Designing a minibinder for a bacterial SMI1/KNR4 family protein

Target sequence: MPPFKAPSWKQLAKSYASDAKFARPTTEAEIAALEQSFAINLPSALREFLLEADGFTADYGSRVIWSVSHIEQQNREFRTTDAFRELYMPFDHMLLFGDDCGGDHFAFAIHADGQIHKHDVFRWDHETDGRAWFAGDLEQFLETRLKKEKEEDDDVV

Starting binder sequence: MEYKLLYAEPAGILGNAYIFYFEDEDGKEVPILVAQNENGQITPVLQGENMRRLVLEYLEEERKQ

Modelled complex:
């Protein structure tokens, strides 16, 4: 019998968002195909998440972390669509992996060698084209995206 | 808040963005991602005037090379 894999990413996401809905796990082969199509290695945290769930929705149906297929489609669209080139700066330095209900997107930064070397998550602001730091890693991203925004609204000192 | 620029490195294979690594007053590394276009316009730097000035100074010096 295979050992049980503790679903730590799903448990973490659910702890911040009781309305989380998870897709079925991705496979190593599907992840490898995504990585080959962009010549990139996914950050280990994102790979581990996708092996537990091929993305999930929460926060009133927002796609908090995308499926492998949506990651491929959105990153290709953002990099190749002429309309985006007229409105926004290039996206070749970002690997987008999620969004919110307001149209903003979240990404890891891609270095000049075409790889991701840091765990930081950046938020693309679709209204300003701003690309500000959002979280230090995927775990903090989940907390900040799902819990901390709510706490900031309620935390008056 | 006062930031000190530690270093910067190019981001993306097109050479039109940088990751800047700043140190805040507590000694914490704070990365920011800045893209620029052919006209020298940059994406917003929301951390304040000190950080924005350091970014612009770096990019101007890079353009001279």
């Amino acid at each position: 019998m295979p050992p049980f894999k503790a679903p730590s990413w799903k448990q973490l996401a659910k702890s911040y968002a009781s309305d989380a809905k998870f897709a079925r796990p991705t496979t190593e082969a599907e992840i490898a195909a995504l990585e080959q199509s962009f010549a990139i290695n996914l950050p280990s945290a994102l790979r581990e998440f996708l092996l537990e769930a091929d993305g999930f929705t929460a926060d009133y149906g927002s796609r908090v972390i995308w499926s492998v297929s949506h990651i491929e489609q959105q990153n290709r669209e953002f990099r190749t669509t002429d309309a985006f080139r007229e409105l926004y700066m290039p996206f070749d330095h970002m690997l987008l992996f999620g969004d919110d209900c307001g149209g903003d997107h979240f990404a890891f930064a891609i270095h000049a060698d075409g790889q991701i070397h840091k765990h930081d998550v950046f938020r693309w602001d679709h209204e300003t084209d701003g690309r500000a730091w959002f979280a230090g890693d995927l775990e903090q991203f989940l907390e900040t995206r799902l819990k901390k925004e709510k706490e900031e609204d309620d935390d008056v000192v | 808040m006062e930031y000190k620029l530690l270093y910067a490195e190019p981001a993306g294979i097109l050479g039109n963005a940088y990751i800047f690594y700043f140190e805040d007053e507590d000694g914490k590394e704070v990365p920011i991602l800045v893209a620029q276009n052919e006209n020298g316009q940059i994406t917003p730097v929301l951390q304040g005037e000190n950080m924005r000035r350091l970014v612009l100074e770096y990019l101007e010096e890079e353009r001279k090379q």

The site combines target strand residues, including Met94, Ala109, Phe122 and Asp129 to Trp133, with loops carrying Met89 to His93, Ile110 to Gly114, Lys118 and Asp120. The 65-residue binder meets it with three strands and their adjoining loops. All structures and outcomes here are model predictions, not experimental results. Each mutant is built from and compared with the baseline, the best design so far.

1. Problem: What follows from changing Leu14 to Tyr in a binder loop? Solution: The mutant is predicted to bind better and becomes the baseline. Tyrosine rests against the target's Asp92, as leucine did, while the binder's Tyr7 gains a hydrogen bond to the target's Lys118. The local contact is much the same, so it does not explain the gain.

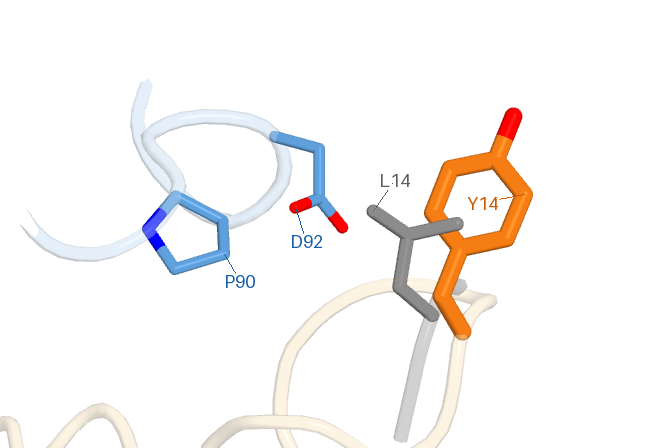
Leu14 to Tyr beside the target's Pro90 and Asp92, with the old side chain gray, the new one orange and target residues blue. Throughout, dashed lines are the polar contacts of just the one model drawn; the text counts only contacts that most of the models share.

2. Problem: How does Ile13 to Phe, in the same loop, fare? Solution: It brings a large predicted loss. Isoleucine only skims the target, whereas phenylalanine presses against the target's Asp92 and Gly114 and hydrogen-bonds to Asp92 through its backbone. The binder's Asn16 loses its contacts with the target's Pro90 and Asp92, and the new Tyr7 bond disappears. The bulky ring may push the loop out of place.

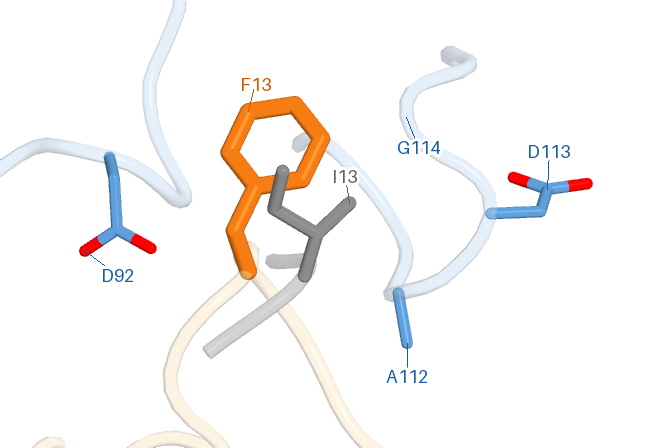
Ile13 to Phe, with the target's Asp92, Ala112, Asp113 and Gly114.

3. Problem: What is the effect of Gly12 to Leu, also in this loop? Solution: The mutant is far less likely to bind, by the model. Leucine keeps glycine's backbone hydrogen bond to the target's Ile110 and adds contact with that residue, Asp92 and His93. The binder's Glu9 and Ile13 gain contacts too, but its Pro10, Tyr14 and Asn16 lose theirs. A side chain here seems to change how the loop sits.

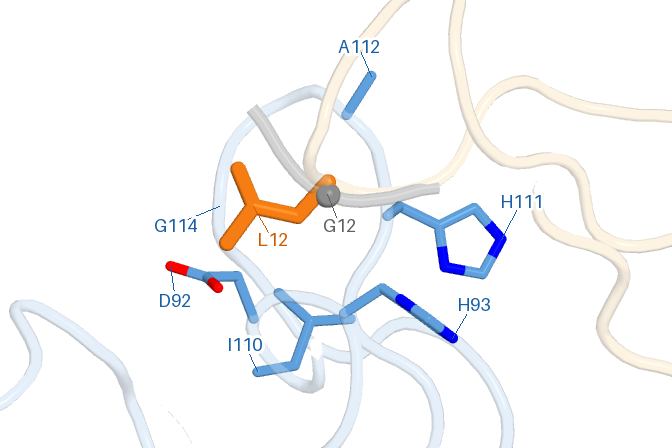
Gly12 to Leu among the target's Asp92, His93, Ile110, His111, Ala112 and Gly114.

4. Problem: What comes of three loop edits together, Gly12 to Ser, Tyr14 to Leu and Leu46 to Trp? Solution: The predicted effect is strongly negative. The model cannot place the binder reliably, so no new contacts can be read. In the baseline, these positions bond to the target's Ile110, lean on its Asp92 and graze its Thr128, respectively. This mutant alone cannot show which edit is responsible.

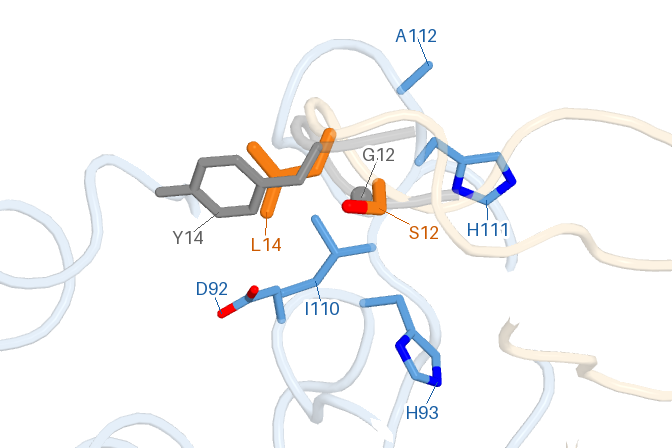
Gly12 to Ser and Tyr14 to Leu, with the target's Asp92, His93, Ile110, His111 and Ala112.

5. Problem: How do Tyr7 to Ile and Glu9 to Gly, in the first strand, fare with the loop edit Gln47 to Phe? Solution: Together they are predicted to impair binding. Isoleucine cannot make tyrosine's hydrogen bond to the target's Lys118, and glycine gives up glutamate's light touch on the target's His111. Phenylalanine only brushes the target's Ala132 and Trp133, while the binder's Ile19 loses contact with the target's Ala109 and His111. Stripping polar groups from the strand may contribute, but no edit is isolated.

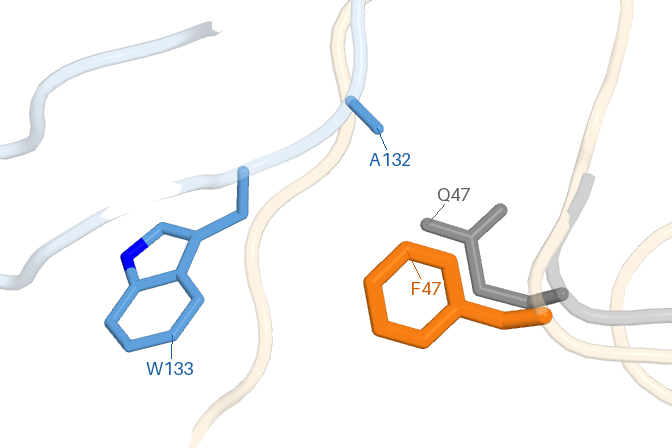
Gln47 to Phe near the target's Ala132 and Trp133.

6. Problem: What does Gly12 to Ser do by itself? Solution: The mutant is predicted to bind far worse. Serine keeps the backbone bond to the target's Ile110, adds one to its His111 and touches its Asp92 and His93. These additions do not explain the loss, but this edit alone could account for the result of mutant 4.

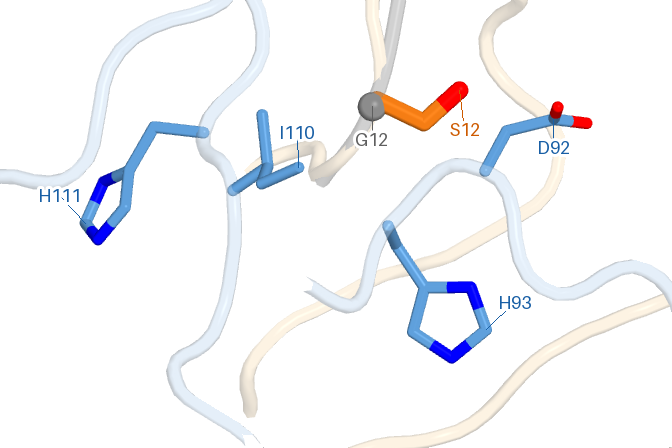
Gly12 to Ser, with the target's Asp92, His93, Ile110 and His111.

7. Problem: What about Gly12 to Ala? Solution: Here the predicted loss is large. Alanine makes the same contacts as serine, while the binder's Tyr14 and Asn16 come away from the target's Asp92 and Pro90. Since small, large, polar and nonpolar replacements all fare badly, the loop probably needs either the close approach or the unusual backbone angles that glycine allows.

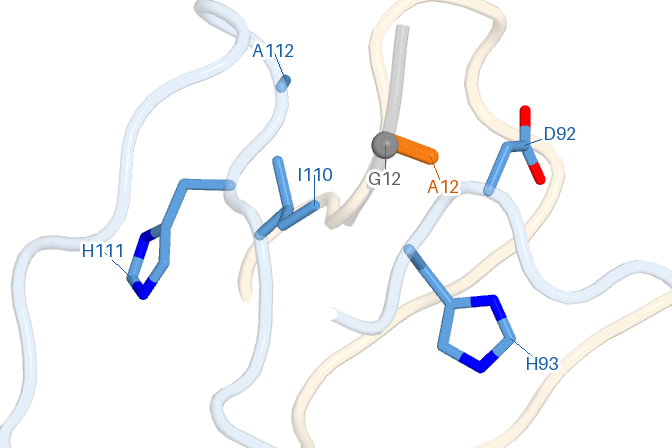
Gly12 to Ala, with the target's Asp92, His93, Ile110, His111 and Ala112.

8. Problem: What happens when Gly12 to Ser joins two other loop edits, Gln41 to Asp and Pro44 to Gly? Solution: Binding is predicted to be severely impaired, and the model finds no dependable arrangement of the complex. In the baseline, Gln41 grazes the target's Met89, and Pro44 lies along its Thr128, Asp129 and Gly130. Serine at position 12 is damaging enough alone, so little can be learned about the other edits.

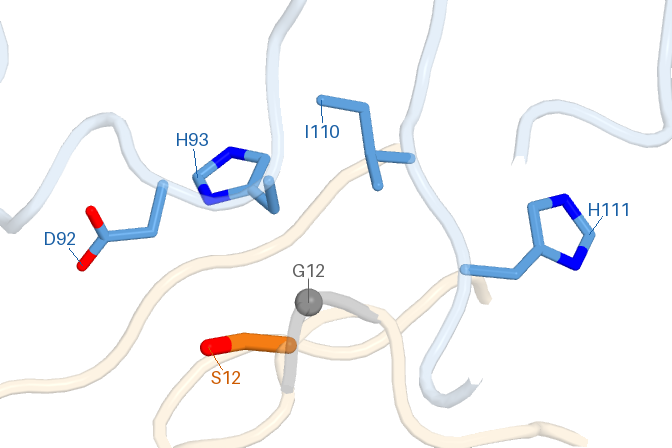
Gly12 to Ser beside the target's Asp92, His93, Ile110 and His111.

9. Problem: How does Glu29 to Arg, in the third strand, fare with the loop edits Gln36 to Leu and Leu46 to Trp? Solution: The result is a predicted gain, and all three edits enter the baseline. Glutamate only grazed the target's Lys118, while arginine forms a salt bridge with the target's Asp120, despite lying near that positive lysine. Tryptophan makes fuller contact with the target's Thr128, and position 36 still just brushes the target's Met89. The binder's Glu9 also gains a salt bridge to the target's Lys118, and its Asn16 a hydrogen bond to the target's His93. Charge pairing and added surface are plausible causes, but the credit cannot be divided.

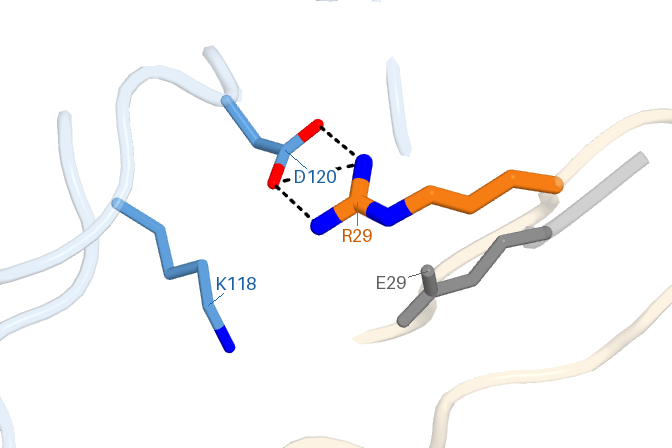
Glu29 to Arg, with the target's Lys118 and Asp120.

10. Problem: What does Gly12 to Ser do on this new baseline? Solution: The mutant is much less likely to bind, by the model. Serine again touches the target's Asp92 and His93 and bonds to the backbone of its Ile110 and His111, while the binder's Asn16 loses its bond to His93. The preference for glycine survives the changes elsewhere.

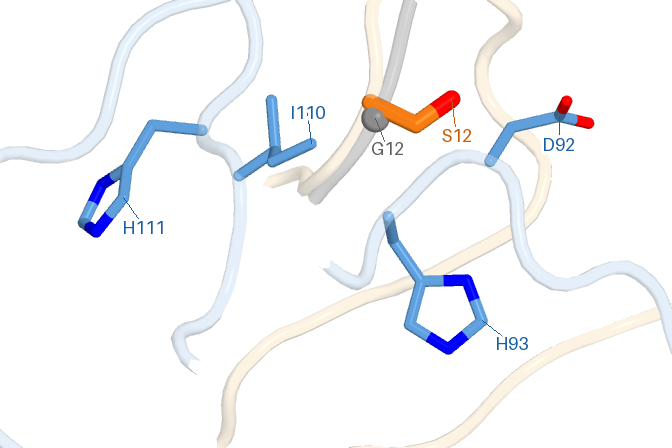
Gly12 to Ser amid the target's Asp92, His93, Ile110 and His111.

11. Problem: What follows from Leu33 to Tyr in the third strand? Solution: The predicted effect is sharply negative, with no trustworthy placement of the binder. Leucine nestles among the target's His93, Met94, Ala109, Phe122 and Arg131, and bonds to the backbone of Arg131. This partly hydrophobic pocket probably lacks room for a longer, rigid ring with a polar tip.

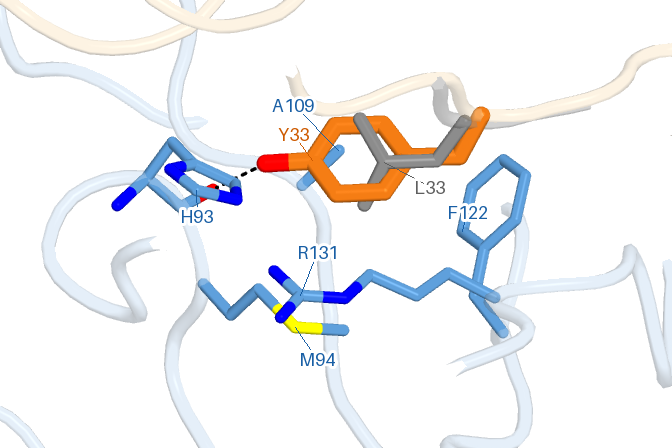
Leu33 to Tyr among the target's His93, Met94, Ala109, Phe122 and Arg131.

12. Problem: How do the loop edits Tyr14 to Arg and Asn16 to Leu fare with the strand edit Pro31 to Leu? Solution: This mutant is predicted to bind worse. Arginine forms a salt bridge with the target's Asp92, and Leu31 adds the target's Asp120 to proline's contacts with Phe122 and Trp133. Leu16 still meets the target's Pro90 but cannot make asparagine's hydrogen bonds to Asp92 and His93. The binder's Tyr7 and Glu9 also let go of the target's Lys118. The lost polar contacts may outweigh the new ones, though no single edit can be blamed.

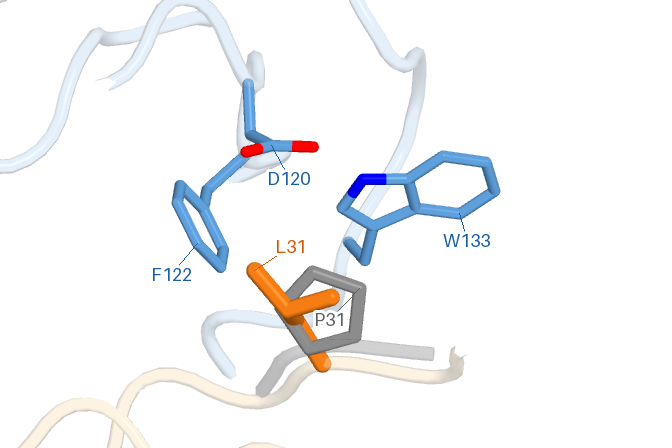
Pro31 to Leu, with the target's Asp120, Phe122 and Trp133.

13. Problem: What is the effect of Thr43 to Glu in a binder loop? Solution: It is predicted to impair binding. Threonine sits against the target's Met89, Asp129 and Arg131. Glutamate loses the arginine contact and puts negative charge beside the aspartate, while the binder's Pro44 leaves the target's Thr128 and Gly130. Repulsion is a likely cause.

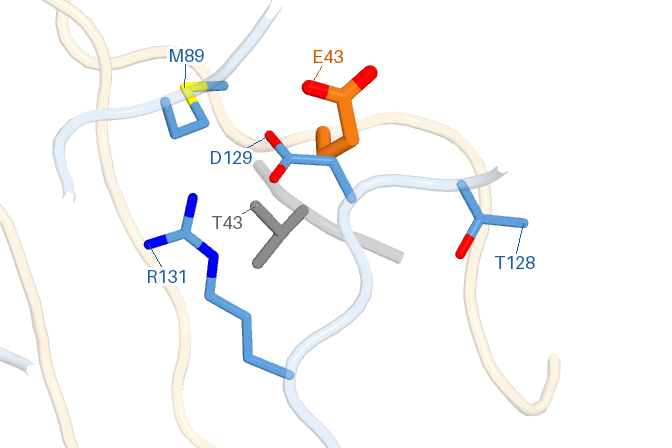
Thr43 to Glu, with the target's Met89, Thr128, Asp129 and Arg131.

14. Problem: What does Gln41 to Asp do alone? Solution: Predicted binding is about the same, and the baseline stays. Both side chains merely brush the target's Met89, so this position seems peripheral enough to tolerate a negative charge.

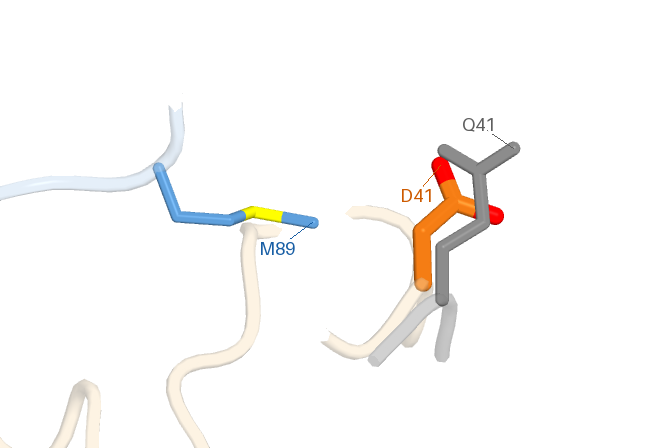
Gln41 to Asp near the target's Met89.

15. Problem: What comes of the loop edits Asn16 to Leu, Asn37 to Phe and Trp46 to Leu? Solution: They produce a large predicted loss. Leu16 lacks asparagine's hydrogen bonds and only skims the target's Met89 and Pro90. Phe37 meets that methionine just as asparagine did, and Leu46 retains only faint contact near the target's Thr128. The binder's Glu9 loses its bonds to the target's His111 and Lys118. Several contacts weaken together, so the cause remains open.

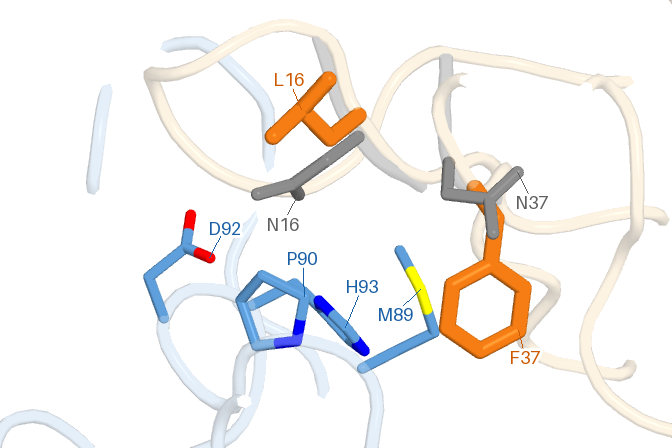
Asn16 to Leu and Asn37 to Phe, with the target's Met89, Pro90, Asp92 and His93.

16. Problem: How does Pro44 to Gly fare alone? Solution: The predicted effect is neutral, so the edit is not kept. Proline's contacts with the target's Thr128 and Gly130 vanish, and the binder's Pro31 and Leu33 lose some of theirs. However, the binder's Val45 now meets the target's Gly130 and Ala132, and its Ala35 meets the target's Arg131, which may compensate.

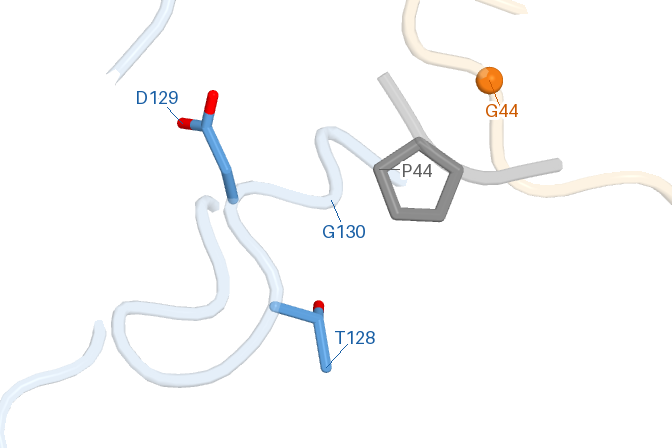
Pro44 to Gly, with the target's Thr128, Asp129 and Gly130.

17. Problem: What follows from Tyr14 to Ala? Solution: Predicted binding hardly changes, and tyrosine stays. Alanine scarcely reaches the target's Asp92, against which the ring rested. That contact therefore seems dispensable in this baseline, despite the predicted gain in mutant 1.

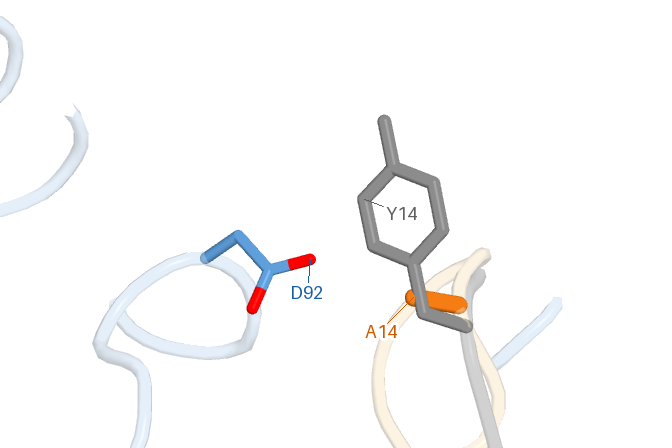
Tyr14 to Ala beside the target's Asp92.

18. Problem: What is the effect of Asn16 to Lys? Solution: The mutant is less likely to bind, by the model. Lysine might be expected to pair with the target's Asp92, but it only grazes the target's Pro90, and asparagine's hydrogen bonds to Asp92 and His93 are gone. The binder's Glu9 also loses its salt bridge. A short amide appears to suit this spot, consistent with both Leu16 mutants.

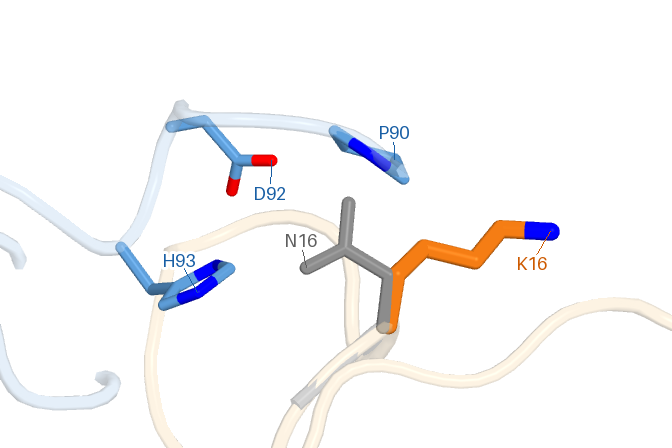
Asn16 to Lys, with the target's Pro90, Asp92 and His93.

The best design is mutant 9, which carries Leu14 to Tyr, Glu29 to Arg, Gln36 to Leu and Leu46 to Trp. It is predicted to bind far better than the start, and the model is confident of its interface.

Final binder sequence: MEYKLLYAEPAGIYGNAYIFYFEDEDGKRVPILVALNENGQITPVWQGENMRRLVLEYLEEERKQ

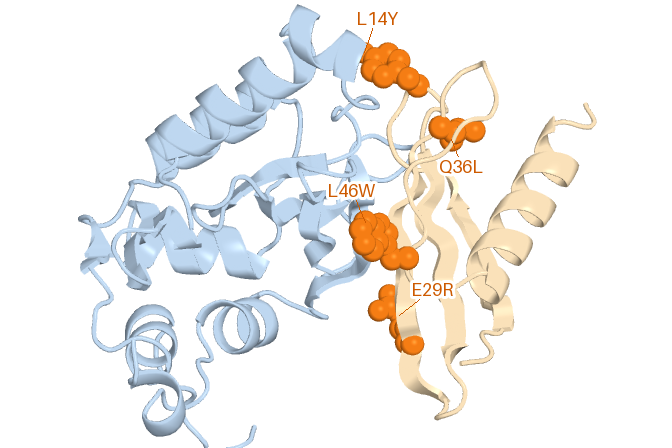
The final complex, with the target pale blue, the binder pale orange and the side chains that differ from the start as orange spheres.

What does this target want from a binder? The predictions most clearly favor glycine at binder position 12, bonded to the backbone of the target's Ile110, and leucine at 33, in the pocket around the target's Met94, Ala109 and Phe122. They also favor asparagine at 16, hydrogen-bonded to the target's Asp92 and His93, and an uncharged threonine at 43, beside the target's Asp129.

Other preferences rest on combined edits and are less certain: Tyr7 and Glu9 facing the target's Lys118, Arg29 pairing with its Asp120, and Trp46 covering its Thr128. Binder positions 14, 41 and 44 each tolerate a smaller residue. The predictions argue against adding a side chain at 12, bulky rings at 13 or 33, lysine at 16 and negative charge at 43, even when such an edit adds contacts.